Design review of a minibinder against a Deinococcus DUF1269 domain-containing protein

The target was a DUF1269 domain-containing protein from Deinococcus, possibly a single domain of it.

Target sequence: MAQPALTRASRATVAVIGPRALLSEPLVAAPLRAALDDLGLHGVFSHELPVADVLKRAERMEQPRATAGDRELFGAVSLLGGKGAVKGFVFVSGARDGATASALSRLAERQHKPTLLLSVDGQVDFPELAAFRDRVTLGGAARPAPGGVDSAEGEGA

Starting binder sequence: METLREIAERIAEALLEKFPRRRAERIVRYIKEGLEERLRENPTPEYKEYYDIVMEIEREFGRRFA

Predicted starting complex, target first:
């Protein structure tokens, strides 16, 4: 039986941002995409964006310290962050790549949309994604309680 | 020491213990499709080995869910 057409039409789009070499690995991308799909999210992965468009946006990043990889990350965030359909960001770094993790953390701090920082090291399960899904779909906001601290206290009335 | 089939059975079982069938199958299918593309572009022995394992995992799902 087809799941409701609502699911396809109402899937929130999220950006998945990370180094091209990392996200191009099927053993990294596939579990993450499957997890997002199972949560009803549509992931747009940065390594799949038109490179020319990403690099054009990266020209706005005039930093002496920026590597080519950091410029690509900035360009992807700039490109996708300007789209109203993109409801949040998942920033992905390898577990041993502290420099990328730091760069992504700084990009995440600049975003007004929900963000999640993920460190990957071969795992196929991402328990943090469920709470992120709730933030991007405003599932808690559909309730009348002031549950902004993610506690049951907001349901006291 | 472990045969290809034994590796595939162990991984399939671990996936099914952690995930519903549909998600386990999707993870494996997405990995397979990505490896097929990588092998067309750059056929390394490492990706070929992963691909053989992934194909055997799909066969294991077929055996379990036929």
């Amino acid at each position: 039986m087809a799941q409701p057409a609502l699911t396809r039409a109402s899937r929130a789009t999220v950006a998945v941002i990370g180094p091209r070499a990392l996200l191009s690995e099927p053993l990294v991308a596939a579990p993450l995409r499957a997890a997002l799909d199972d949560l009803g999210l549509h992931g747009v992965f940065s390594h799949e964006l038109p490179v020319a468009d990403v690099l054009k946006r990266a020209e706005r990043m005039e930093q002496p310290r920026a590597t080519a990889g950091d410029r690509e990350l900035f360009g992807a965030v700039s490109l996708l962050g300007g789209k109203g359909a993109v409801k949040g960001f998942v920033f992905v770094s390898g577990a041993r790549d502290g420099a990328t993790a730091s760069a992504l953390s700084r990009l995440a701090e600049r975003q007004h949309k929900p963000t999640l920082l993920l460190s990957v090291d071969g795992q196929v399960d991402f328990p943090e994604l469920a709470a992120f899904r709730d933030r991007v779909t405003l599932g808690g906001a559909a309730r009348p309680a002031p549950g902004g601290v993610d506690s049951a206290e907001g349901e006291g009335a | 020491m472990e045969t290809l089939r034994e590796i595939a059975e162990r991984i399939a079982e671990a996936l099914l213990e952690k995930f519903p069938r549909r998600r386990a199958e999707r993870i494996v299918r997405y990995i397979k499709e990505g490896l097929e593309e990588r092998l067309r572009e750059n056929p390394t022995p490492e990706y070929k080995e992963y691909y053989d394992i992934v194909m055997e995992i799909e066969r294991e799902f077929g055996r379990r869910f036929a």

All structures and outcomes described here were computed, and none was checked by experiment.

The first mutant, K18Y, scored below the starting design. It put an aromatic ring in place of a flexible, charged side chain in the binder's first helix. Neither design settled into a reliable pose on the target, so contacts could not explain the difference.

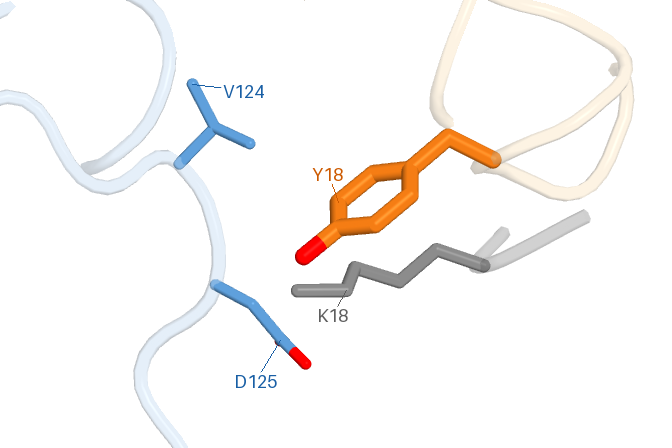
K18Y near target V124 and D125, with the old side chain in gray, the new one in orange and target residues in blue. In every panel, a dashed line is a polar contact in that particular model; the discussion ignores those that don't recur across predictions.

L35A, in the second helix, also came out behind in the prediction. It shortened a hydrophobic side chain, but again there was no trustworthy complex to interpret. The starting design remained the template, the best design so far and the one that received the next mutation.

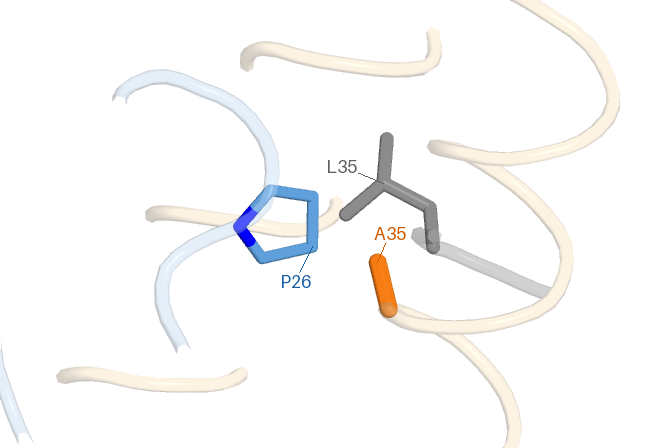
L35A beside target P26.

R38K was predicted to improve binding greatly. Where the arginine version had found no dependable pose, the mutant docked with K38, in the second helix, resting against target P26. Both side chains are positive, so shape probably mattered: lysine's slimmer end may have let its hydrocarbon stem settle against the proline ring. This mutant became the template.

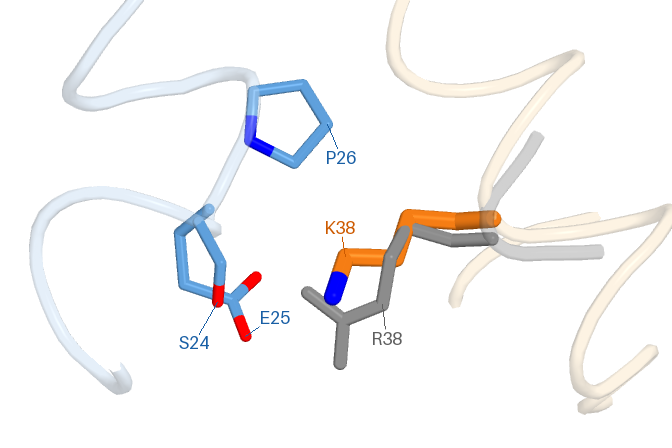
R38K with target S24, E25 and P26.

On this template, L35A was expected to hurt badly. The binder's L35 had lain against target P26, and with alanine there the pose became uncertain. A methyl group probably could not cover the ring as leucine had.

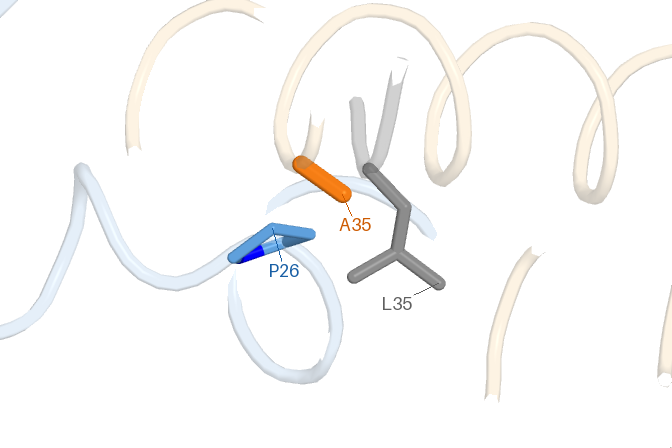
L35A and the ring of target P26.

F19V scored far above the template. In the loop between the first two helices, valine touched target V124 and D125 just as phenylalanine had. The gains lay nearby: the binder's L15 and K18 now reached target V124, and its R23 reached target A34. A smaller but still hydrophobic side chain seemed to let this end of the binder sit closer. V19 was carried forward alongside K38.

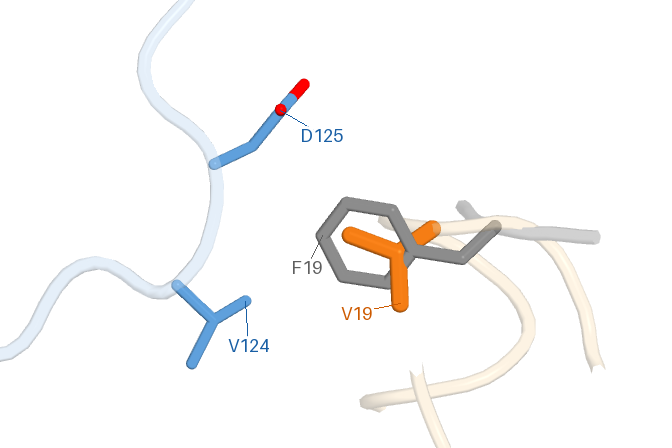
F19V next to target V124 and D125.

The triple mutant R26F/I27F/Y47I fell far behind in the prediction and had no reliable pose. In the template's second helix, R26 had touched target A34 and D37 and formed a salt bridge with target D38, while I27 had rested on target P31. From the third helix, Y47 had hydrogen-bonded to target E25. Lost polar interactions or crowding by the new rings could have been responsible, but no single mutation could be blamed.

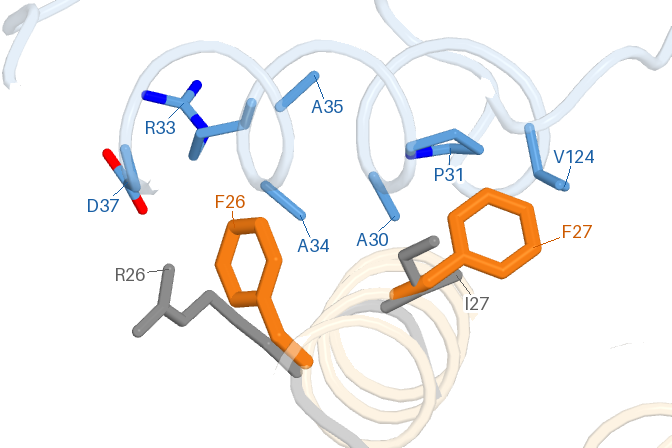
I27F and R26F laid onto the earlier design's pose, with target residues including P31, A34 and D37.

Y50E scored about level with the template and was not kept. The tyrosine, in the third helix, had only grazed target L27, and glutamate made no lasting contact. So light a touch apparently contributed little.

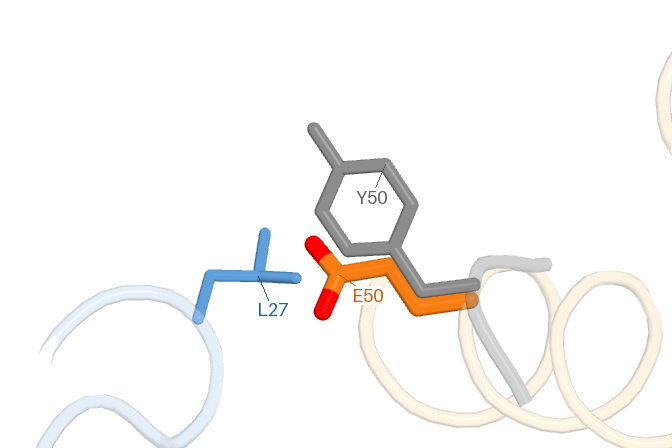
Y50E near target L27.

E49Y left predicted binding essentially unchanged. Neither side chain at this third-helix position engaged the target consistently, so the added ring had no evident partner. The template stayed as it was.

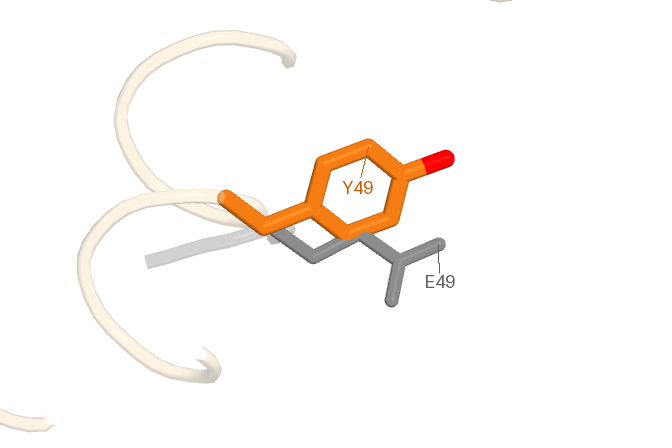
E49Y, with no target residue close enough to be drawn.

L15I/E25R/Y30L came out roughly even in the prediction. Isoleucine at binder position 15 only brushed target V124, against which leucine had packed, and binder position 25 stayed clear of the target. In the second helix, Y30 had spanned target A30, R33 and A34 and hydrogen-bonded to target D37, whereas leucine kept only the A30 contact.

Meanwhile the binder's R26 moved its salt bridge from target D38 to D37 and stopped packing on D37, and its Y47 gained packing on target E25. Gains may have offset losses, or the lost contacts may have mattered little. None of these mutations was retained.

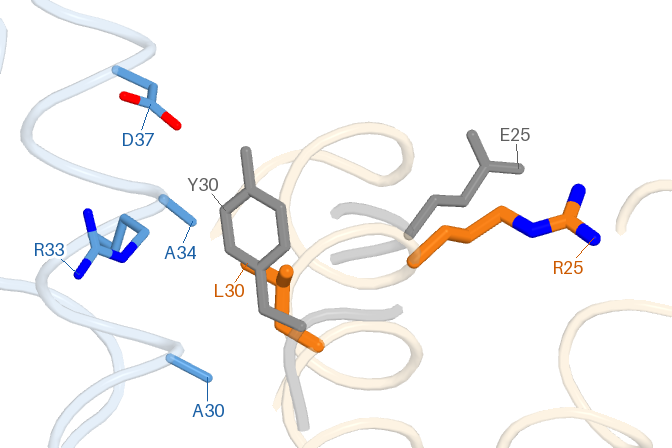
Y30L and E25R, with target A30, R33, A34 and D37.

G34F was predicted to impair binding. The new ring, in the second helix, packed against target P26, which glycine had hardly reached, and the binder's I27 picked up target A30. However, the binder's I31 lost its contact with target L27, and K38 lost P26. The bulky ring appeared to displace useful neighbors, costing more than its own contact was worth.

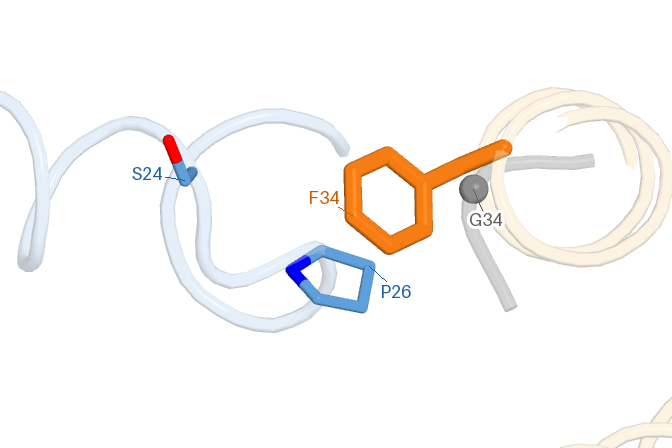
G34F beside target S24 and P26.

L35A, now tried with V19 present, scored far below the template. A pose survived this time, but alanine only skimmed target P26. The binder's I11 gained target L27 and its I27 gained target A34, while K18, R26 and Y30 lost their packing on target V124, D37 and R33, respectively. Such widespread changes suggested that leucine on the proline helped to position the whole binder.

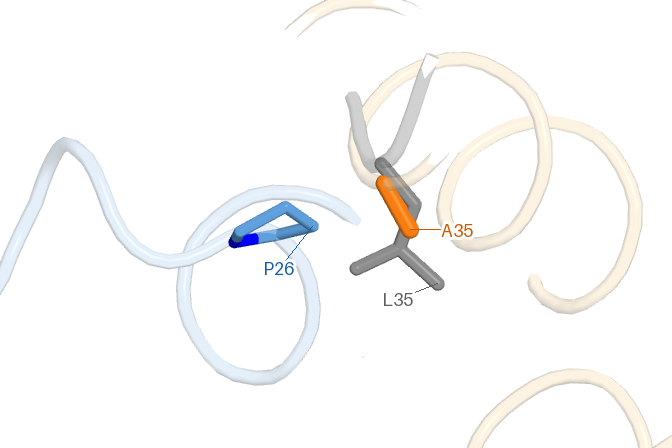
L35A shown against target P26.

I27P/Y47F/Y50F was expected to hurt severely, and no credible pose emerged. The binder's I27 had packed on target P31, Y47 had hydrogen-bonded to target E25, and Y50 had lightly touched target L27. Proline could have distorted the second helix, and phenylalanine at position 47 lacked the hydroxyl for that hydrogen bond. The combined mutant could not separate these explanations.

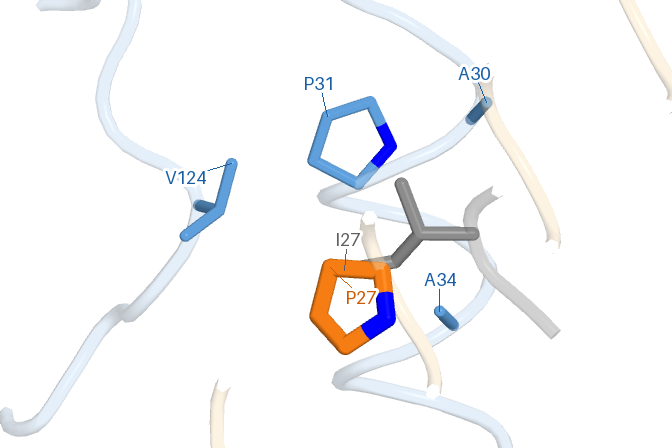
I27P with target A30, P31, A34 and V124.

A large loss of binding was predicted for V19G/K38A/A66R, which also lacked a dependable pose. It removed the valine that met target V124 and D125, along with the lysine that both touched target P26 and, in this template, hydrogen-bonded to target S24. The binder's terminal A66 had made no steady contact. Weakening both ends of the interface at once was a plausible cause, though the share of each mutation was unknown.

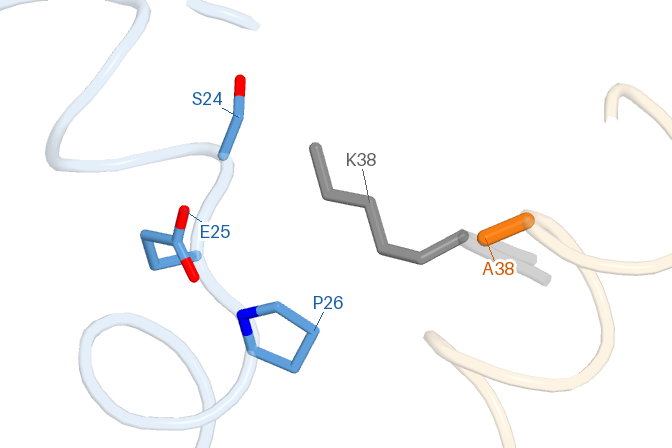
K38A near target S24, E25 and P26.

R26V made no appreciable difference to the prediction and was not adopted. Valine kept the contact with target A34 but gave up arginine's packing on target D37 and its salt bridge to target D38. That bridge therefore seemed dispensable, perhaps because the binder's R23 also paired with D38.

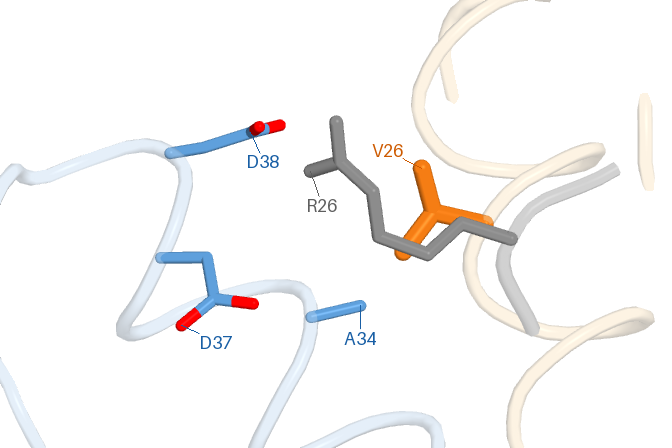
R26V with target A34, D37 and D38.

R23K came out far behind in the prediction. Early in the second helix, arginine had packed on target A34, A35 and D38 and formed salt bridges to both D38 and D125. Lysine kept those bridges but no longer touched A34, and the binder's R26 lost its packing on target D37. These modest changes only partly explained so large a drop. Arginine's longer reach and flat, multiply hydrogen-bonding end may have fitted this site in a way that charge alone could not match.

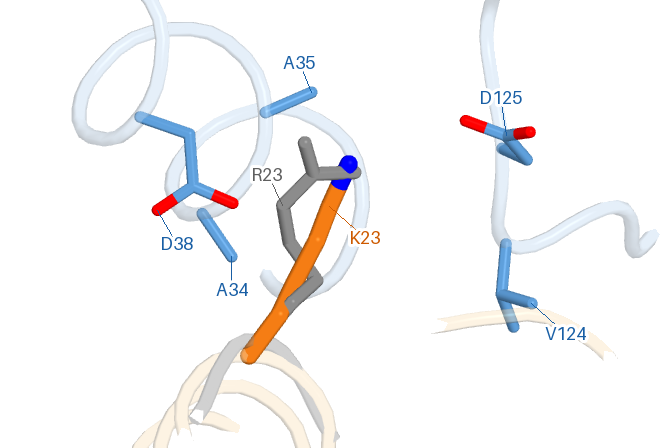
R23K among target A34, A35, D38, V124 and D125.

I31A/E37A/K48R was predicted to improve binding. In the second helix, I31 had packed on target P26, L27 and A30, all of which alanine touched only lightly. Binder positions 37 and 48 had no persistent target contact before or after, while Y47 gained packing on target E25. Less bulk at position 31 may have eased the fit, or removing a glutamate may have suited this acidic surface, but no mutation was tested alone. All three passed into the template.

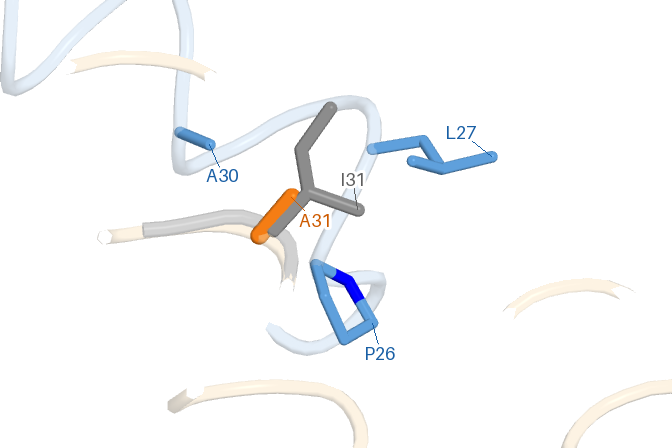
I31A facing target P26, L27 and A30.

V19S scored well below this template, a large loss. Serine only grazed target V124 and no longer met D125. The binder's I27 gained target A30, but K18 lost target V124 and R23 lost target A34, contacts that had arrived with F19V. Smallness alone was apparently insufficient, and the loop seemed to need valine's hydrophobic surface as well.

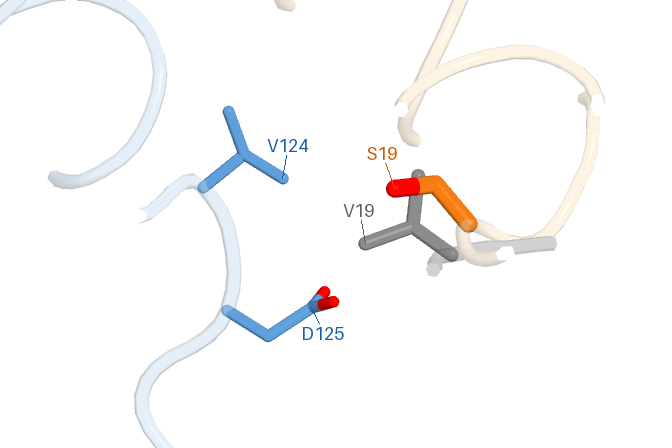
V19S beside target V124 and D125.

The best design overall carried F19V/I31A/E37A/K38 in place of R38, together with K48R. It scored far above the starting design and had a confidently predicted interface.

Final binder sequence: METLREIAERIAEALLEKVPRRRAERIVRYAKEGLEAKLRENPTPEYREYYDIVMEIEREFGRRFA

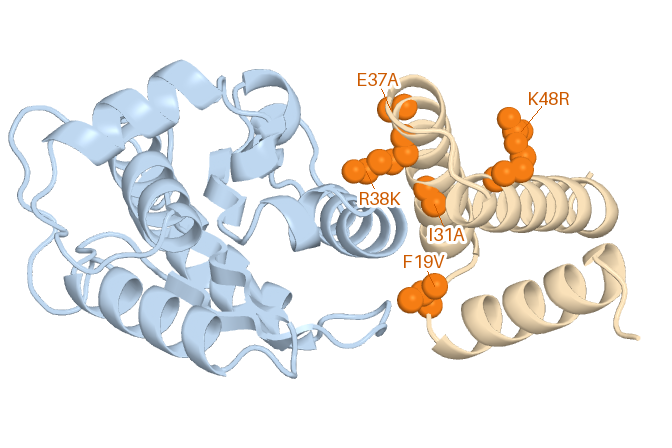
The final complex, with the target in pale blue, the binder in pale orange and side chains that differ from the start as orange spheres.

The predictions favored a binder that held both ends of this site. Around target S24 and P26, they preferred leucine to alanine at binder position 35 and lysine to arginine at 38. At the other end, they favored a compact hydrophobic valine at 19 against target V124 and D125, supported by the binder's L15 and K18. They also favored arginine at 23, bridging target D38 and D125 while resting on target A34.

Between and beside these anchors, the binder's I27 lay on target P31, Y30 lay along the target helix and hydrogen-bonded to its D37, and Y47 hydrogen-bonded to target E25. None of these three was mutated alone, so their individual value remained uncertain. Binder positions 26, 49 and 50 tolerated the single mutations tried, and alanine at 31 was compatible with the best prediction. The changes to avoid, on these predictions, were a bulky ring at 34, a shortened side chain at 35, phenylalanine or serine at 19, and lysine at 23. Swaps between arginine and lysine deserved particular care, since the preferred residue differed between positions 23 and 38.